Client: How does a small helical binder grip a surface where charged side chains, nonpolar patches and exposed strand backbone lie side by side? Covering a polar group costs it its water, so the binder has to offer something in return. My target is a bacterial polymerase nucleotidyl transferase domain-containing protein.

Target sequence: MKPLKKWENMPSCTEDFLRKIKFSISNLVPNSDIILHGSRVRNEAHEHSDWDLVILVDGPVDKTTTLNIKDCLYDLELENNEIISSIVRTKQEWKSPKYLSLPFRIAVENEGIVL

The starting minibinder, 88 residues long: MSEKEIREKAFKLFREKVEKWAREGELSQDEAELEERAYDALRFLLMVFIKALGRDPRSLKGKTSEDLIAILKENGFEGVEEELEKLR

Predicted complex (target, then binder):
């Protein structure tokens, strides 16, 4: 993974959108980590491609926490005419042996951009 | 574009999104993550459809997966739940 500031080929309007995501989610869930991955990071996106996020939180994740995050992202989708998909997990579970061997976890670790 | 054509295009994009998640599928064995992906796919489908009709998708805020499925059926979508079974 690498920080947002090291994403050298990032389109300029993309930076503003990602900063809005970071600001809104960080206010909702303090100490969260937000990782962008998928086709947008790989420069394989097309006009209908979504923005794929992994959101890592300190506390337990329940349905209420997840729905609040989804609703927050939904507002950003509407305001920016974008589509966001997200997975919400605890930092502890994301680092567990179960996740460390998953192809998804490995791909996110290799390509991910930390907002 | 007619409503039928908009529905068909939106459903095609929905199928592509579900197939993408199914191929990435190591998460599909966790019921909570299956629910998250299904929810995102349902909101995606409705948002694409409603926006293409020039309607305000903000009415979808706070809706459950059951609510979203009911709205889809009211709007003539078929095979939504069958498509979501691919995530399992």
């Amino acid at each position: 993974m690498k920080p947002l500031k090291k994403w050298e080929n990032m389109p300029s309007c993309t930076e503003d959108f990602l900063r809005k995501i970071k600001f809104s989610i960080s206010n909702l869930v303090p100490n969260s980590d937000i990782i962008l991955h998928g086709s947008r990071v790989r420069n394989e996106a097309h006009e209908h491609s979504d923005w794929d996020l992994v959101i890592l939180v300190d506390g337990p994740v329940d349905k209420t926490t997840t729905l609040n995050i989804k609703d927050c992202l939904y507002d950003l989708e509407l305001e920016n005419n974008e589509i966001i998909s997200s997975i919400v997990r605890t930092k502890q579970e994301w680092k567990s042996p179960k996740y460390l061997s998953l192809p998804f976890r490995i791909a996110v670790e290799n390509e991910g951009i930390v907002l | 574009m007619s409503e039928k054509e908009i529905r068909e295009k939106a459903f095609k994009l929905f199928r592509e999104k579900v197939e993408k998640w199914a191929r990435e599928g190591e998460l599909s064995q966790d019921e909570a993550e299956l629910e998250e992906r299904a929810y995102d796919a349902l909101r995606f489908l409705l948002m694409v459809f409603i926006k293409a009709l020039g309607r305000d998708p903000r009415s979808l805020k706070g809706k459950t997966s059951e609510d979203l499925i009911a709205i889809l059926k009211e709007n003539g979508f078929e095979g939504v739940e069958e498509e979501l079974e691919k995530l399992r």

Consultant: Every structure and outcome here is predicted, and none is measured. Each mutant is compared with the parent, meaning the best design so far.

Client: What happens with Leu13Ile, Glu24Ser, Lys51Arg and Pro57Thr in the binder?

Consultant: The set is predicted to be harmless but no improvement, so the parent stays. In helix 2, Arg51 keeps the hydrogen bond to target Asn81 and reaches the backbone of target Glu77 and Glu82. In the loop, Thr57 loses proline's contact with target Leu78. In helix 1, Ile13 still meets target His48, while Ser24 gives up a faint contact. Gains and losses may cancel.

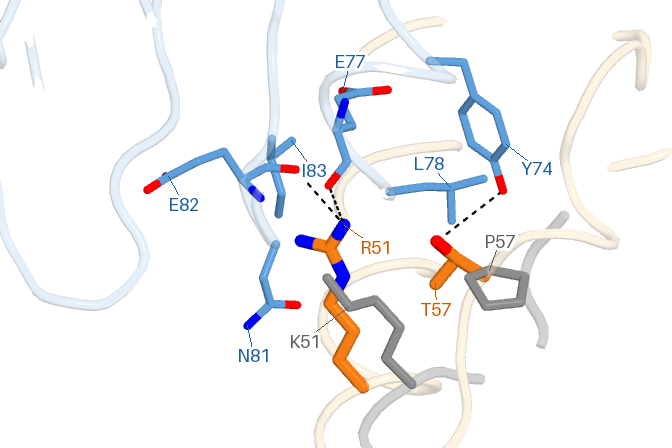
Lys51Arg and Pro57Thr near target Tyr74, Glu77, Leu78 and Asn81, with old side chains gray, new ones orange and target residues blue. The close-ups each come from a single predicted structure, whose polar contacts are dashed; the description keeps to bonds found in a majority of the models.

Client: And Glu35Asp, Asp40Ala, Arg43Met and Phe44Arg, all in helix 2?

Consultant: These are expected to reduce affinity greatly. In the parent, Asp40 pairs with target Lys70 and bonds to the backbone of target Ser86, Arg43 pairs with target Glu77, and Phe44 rests on target Ile83. The mutant cannot be placed reliably on the target, so its contacts are unknown, and no single replacement can be blamed.

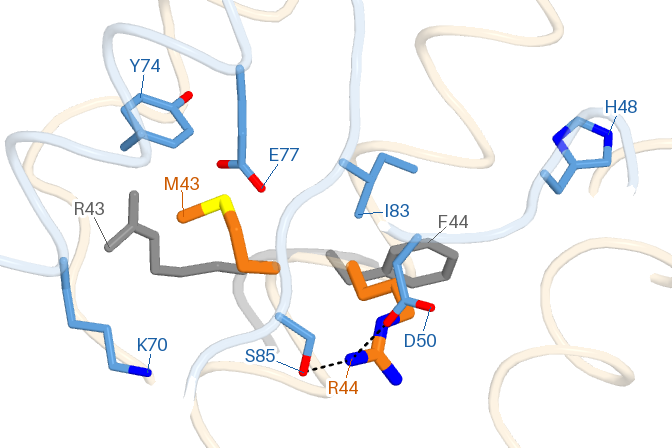
Arg43Met and Phe44Arg with target Lys70, Tyr74, Glu77 and Ile83.

Client: What about Lys9Phe alone, in helix 1?

Consultant: Predicted affinity is unchanged. The ring lies against target His48, which lysine only grazes, but binder Leu13 loses its hold on that same histidine. This looks like an even exchange, and it is not kept.

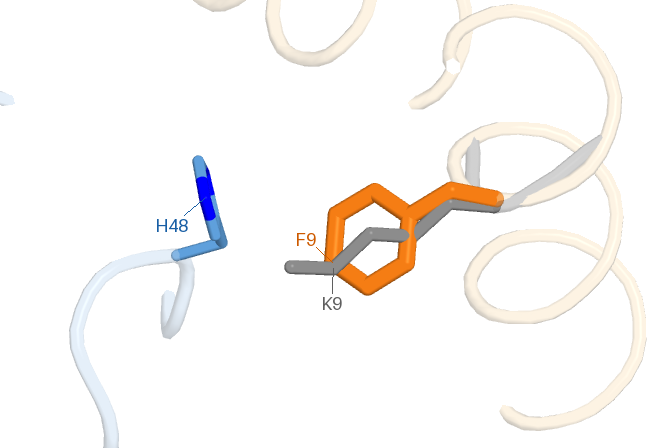
Lys9Phe beside target His48, with the old binder laid onto the new pose.

Client: How do Lys9Arg, Lys17Phe, Glu33His and Glu36Leu fare?

Consultant: Together they are predicted to be harmful. Arg9 gains a hydrogen bond to target His48, but Phe17 loses the salt bridge to target Asp50, and His33 trades one with target Arg89 for a hydrogen bond. Leu36 still touches target Thr66 but cannot bond to the backbone of target Val88. Lost polar pairing is a plausible cause, though the replacements cannot be separated.

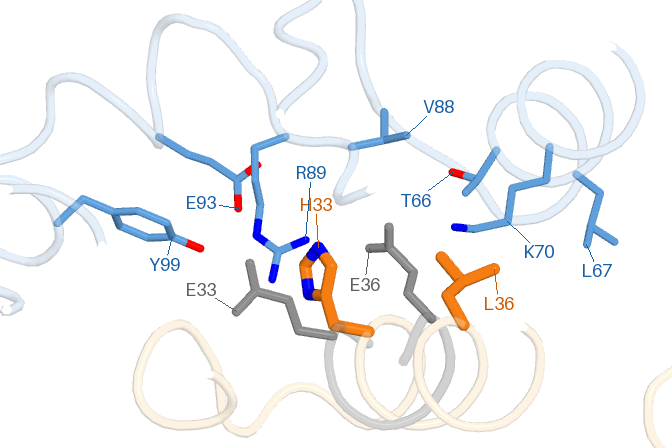
Glu36Leu and Glu33His near target Thr66, Val88 and Arg89.

Client: And Lys9Glu, Glu33Tyr, Glu36Gln and Arg58Tyr?

Consultant: This mutant is expected to enhance affinity greatly, and it becomes the parent. Tyr33 lies on target Ile87 in place of glutamate's links to target Arg89 and Tyr99. Gln36 keeps the backbone bond to target Val88 and now also packs against that residue. Tyr58 swaps contact with target Leu78 for a backbone bond to target Tyr74, while Glu9 has no stable partner. Binder Arg37 also gains a salt bridge to target Asp52. A ring and a neutral amide may be easier to bury here than carboxylates, but the credit belongs to the set.

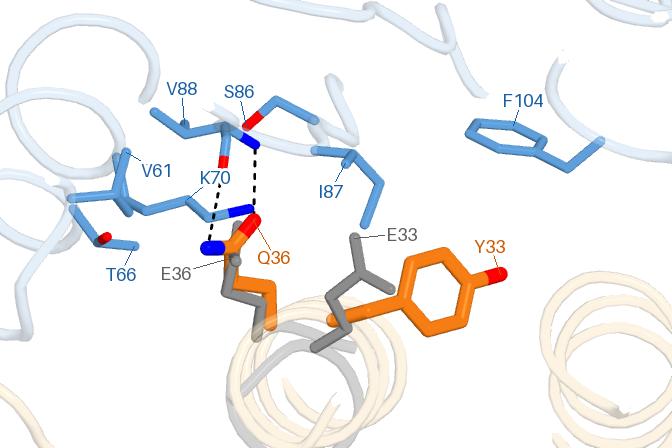
Glu36Gln and Glu33Tyr near target Thr66, Ile87 and Val88.

Client: What does Tyr39Phe do in helix 2?

Consultant: It is predicted to be harmless, with no gain, so this parent keeps tyrosine. Either ring sits against target Leu67 and Lys70, suggesting that this contact does not need the hydroxyl.

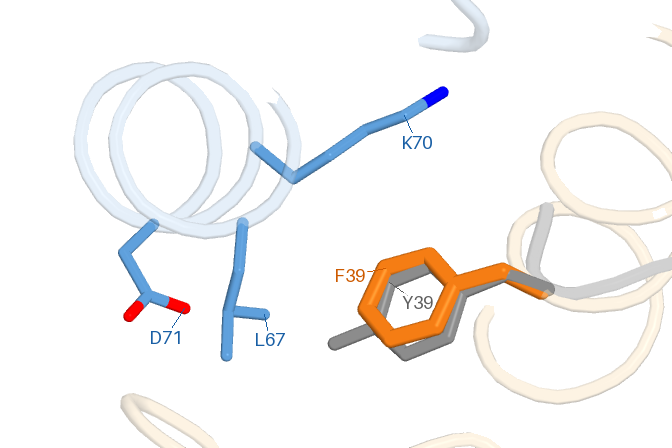
Tyr39Phe beside target Leu67, Lys70 and Asp71.

Client: And Glu26Lys, in the loop between helices 1 and 2?

Consultant: That is predicted to be helpful and is carried forward. Neither residue makes a lasting contact with the target. Elsewhere, binder Tyr33 gains packing on target Phe104, and binder Gln36 on target Lys70 and Ile87. The charge reversal may act through the loop's shape or longer-range electrostatics, but direct contacts do not explain it.

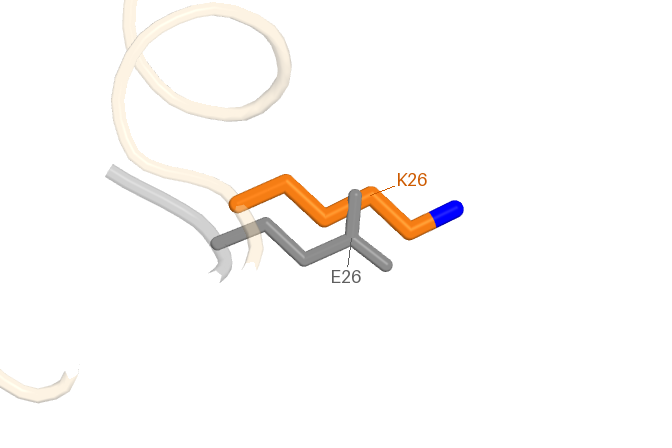
Glu26Lys, with no target residue close enough to be drawn.

Client: What about Tyr39Arg?

Consultant: A large reduction in affinity is expected. Tyrosine lies firmly on target Leu67 and Lys70, whereas arginine only brushes them and target Asp71. Binder Tyr33 also loses target Phe104. A flexible cation is probably a poor substitute for a ring beside a leucine and a lysine.

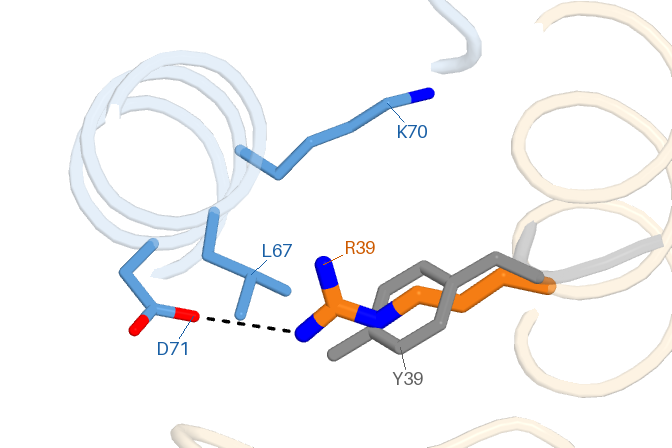
Tyr39Arg beside target Leu67, Lys70 and Asp71.

Client: Suppose Tyr33Arg, Gln36Met, Tyr39Phe and Asp40Glu come together?

Consultant: They are predicted to be very harmful, and the binder shifts on the target. Arg33 leaves target Ile87 and Phe104, pairing with target Glu93 but approaching the like charge of target Arg89. Met36 and Glu40 lose the backbone bonds to target Val88 and Ser86, although Glu40 still pairs with target Lys70. Phe39 slips off its patch. Losing the strand may be the main cost, but no replacement is isolated.

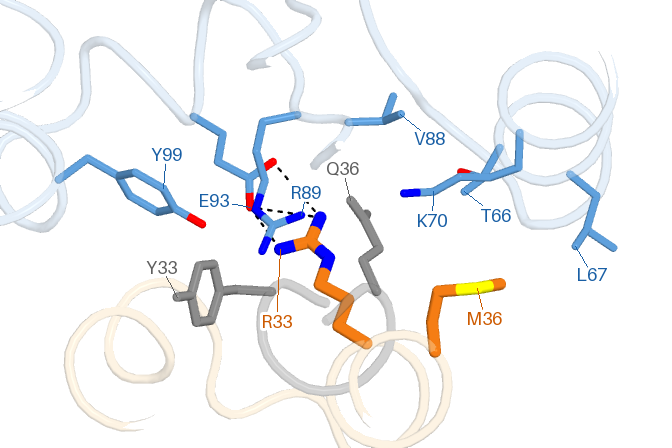
Gln36Met and Tyr33Arg near target Lys70, Val88, Arg89 and Glu93.

Client: And Asp40Ser by itself?

Consultant: It is expected to reduce affinity. Aspartate links target Lys70 to the backbone of target Ser86 while resting on target Ser85. Serine hardly reaches any of them, so it seems too short for the job.

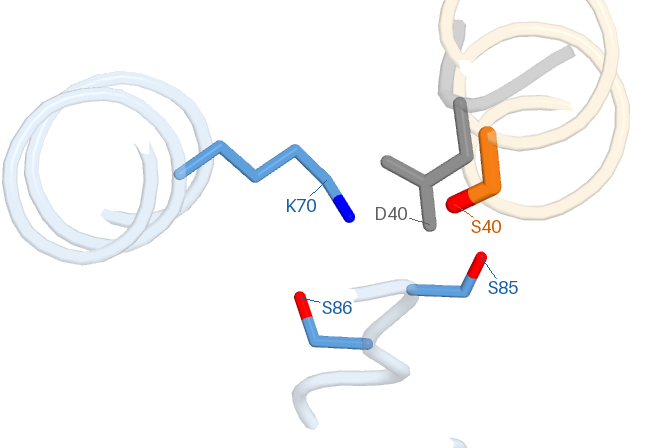
Asp40Ser with target Lys70, Ser85 and Ser86.

Client: How does Phe44Trp compare?

Consultant: It is predicted to be harmless, without a benefit, and is not adopted. Tryptophan keeps the contact with target Ile83, extends over target His48 and Asp50, and bonds to that histidine's backbone. Covering these polar groups may cost as much as it returns.

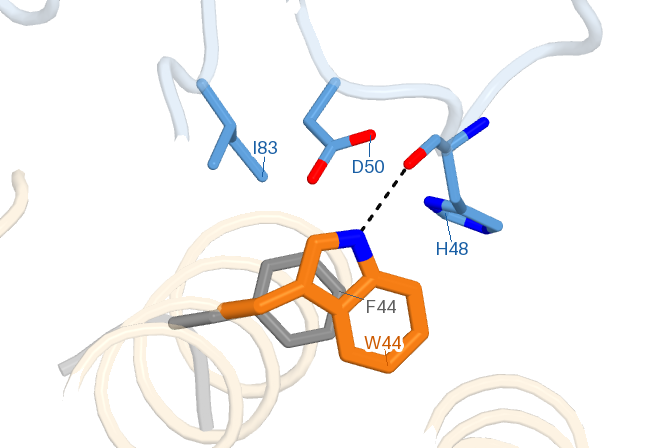
Phe44Trp near target His48, Asp50 and Ile83.

Client: And next door, Arg43Trp?

Consultant: Affinity is expected to stay level, so arginine remains. In this parent it pairs with target Asp71 and leans on target Tyr74. Tryptophan loses the salt bridge but stays against the tyrosine and hydrogen-bonds to target Glu77.

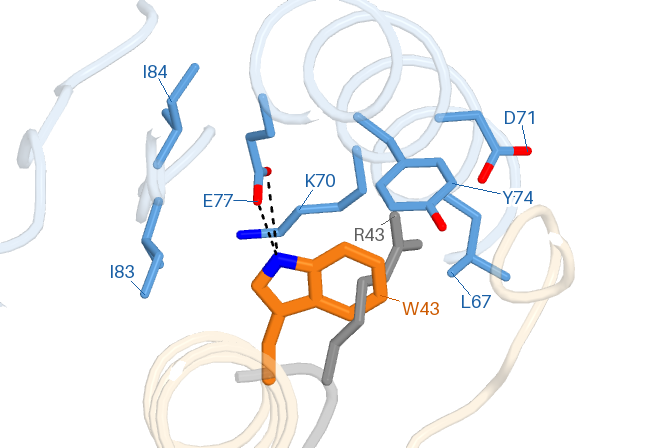
Arg43Trp near target Asp71, Tyr74 and Glu77.

Client: What does Asp40Lys do?

Consultant: It is predicted to be strongly harmful. Lysine finds a salt bridge with target Asp50 and a hydrogen bond to target Ser85, but abandons target Lys70 and the Ser86 backbone. Its ammonium group cannot accept hydrogen bonds and may be repelled by the target's lysine, so the new partners apparently cannot compensate.

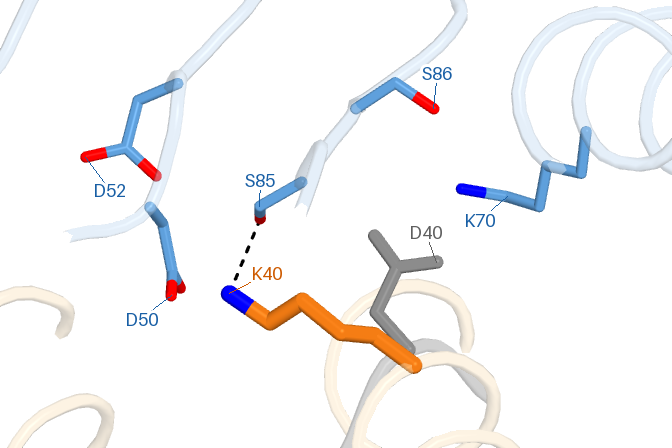
Asp40Lys with target Asp50, Lys70, Ser85 and Ser86.

Client: And Leu60Phe, in the loop after helix 2?

Consultant: This replacement is expected to reduce affinity. Leucine fits against target Tyr74, while phenylalanine only skims it. The rigid ring probably suits this space less well than the branched chain.

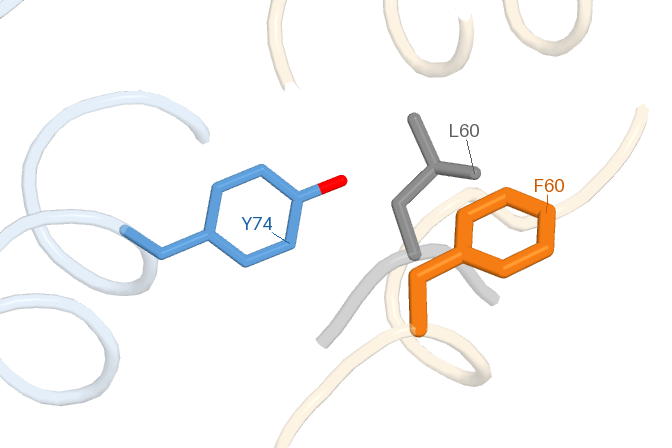
Leu60Phe beside target Tyr74.

Client: What about Asp40Asn?

Consultant: It is predicted to be harmless, though no better, and aspartate stays. Asparagine turns the salt bridge with target Lys70 into a hydrogen bond and preserves the contacts with target Ser85 and the Ser86 backbone. Set beside serine and lysine, this suggests that reach and hydrogen-bond acceptance matter more than negative charge.

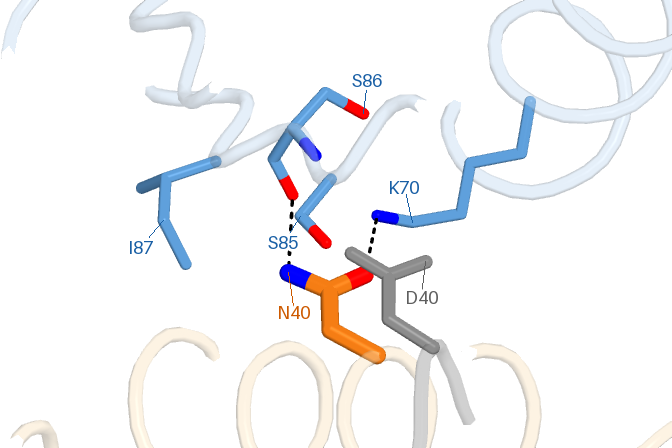
Asp40Asn with target Lys70, Ser85 and Ser86.

Client: And Arg43Val?

Consultant: No change in affinity is expected, and the parent stands. Valine loses the salt bridge to target Asp71 yet still touches target Tyr74. Arginine, tryptophan and valine all share that packing, so the charge appears dispensable.

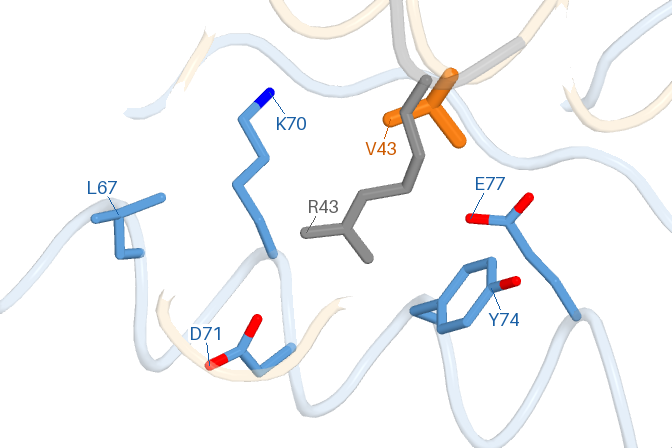
Arg43Val near target Asp71 and Tyr74.

Client: How does Tyr39Phe fare on the current parent?

Consultant: Here it is predicted to be helpful, and it is kept. The ring rests on target Leu67 and Lys70 just as tyrosine does, while binder Arg37 loses its salt bridge to target Asp52. These contacts do not explain the gain. The same replacement is neutral in the parent lacking Glu26Lys, so the benefit may depend on context or reflect variation between predictions.

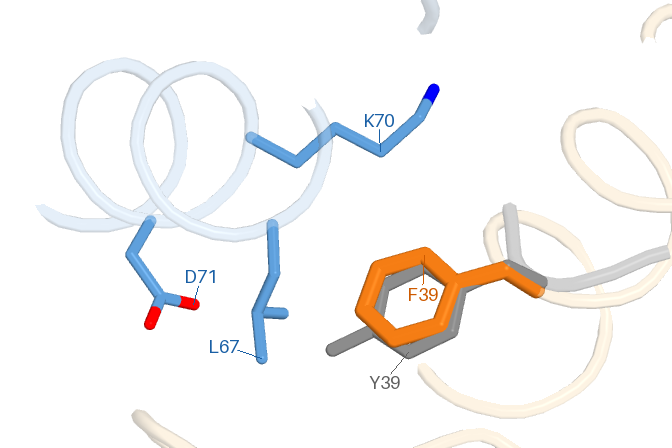
Tyr39Phe with target Leu67, Lys70 and Asp71.

Client: Which design is best overall?

Consultant: That mutant, whose predicted affinity is far above that of the start. It carries Lys9Glu, Glu26Lys, Glu33Tyr, Glu36Gln, Tyr39Phe and Arg58Tyr.

Its sequence: MSEKEIREEAFKLFREKVEKWAREGKLSQDEAYLEQRAFDALRFLLMVFIKALGRDPYSLKGKTSEDLIAILKENGFEGVEEELEKLR

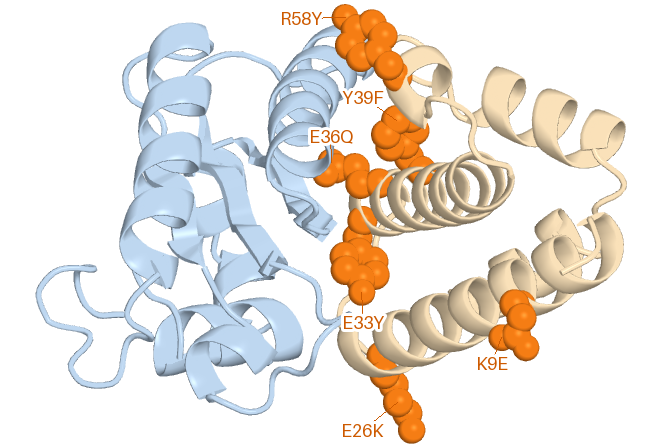
The whole final complex, with the target pale blue, the binder pale orange and side chains that differ from the start as orange spheres.

Client: So what does this target want from a binder?

Consultant: The predictions favor a helix 2 that combines hydrogen bonds to the target's strand with nonpolar packing alongside. Binder position 40 suits aspartate or asparagine, linking target Lys70 and the Ser86 backbone. Position 39 suits a ring, phenylalanine in the best design, against target Leu67 and Lys70. Binder Gln36, bonded to the backbone of target Val88, and binder Tyr33, on target Ile87, are favored as part of a group.

Around that core, leucine is preferred to phenylalanine at binder position 60, against target Tyr74, and lysine to glutamate at 26. Position 43 tolerates varied side chains that touch the same tyrosine, and 44 accepts phenylalanine or tryptophan on target Ile83. Binder Lys17, Lys20, Asp30 and Lys61 supply modelled salt bridges whose individual worth is untested.

The predictions argue against serine or lysine at 40, arginine at 39, and combinations that break the backbone bonds to the strand. They also give little reason to add bulk merely to collect more contacts.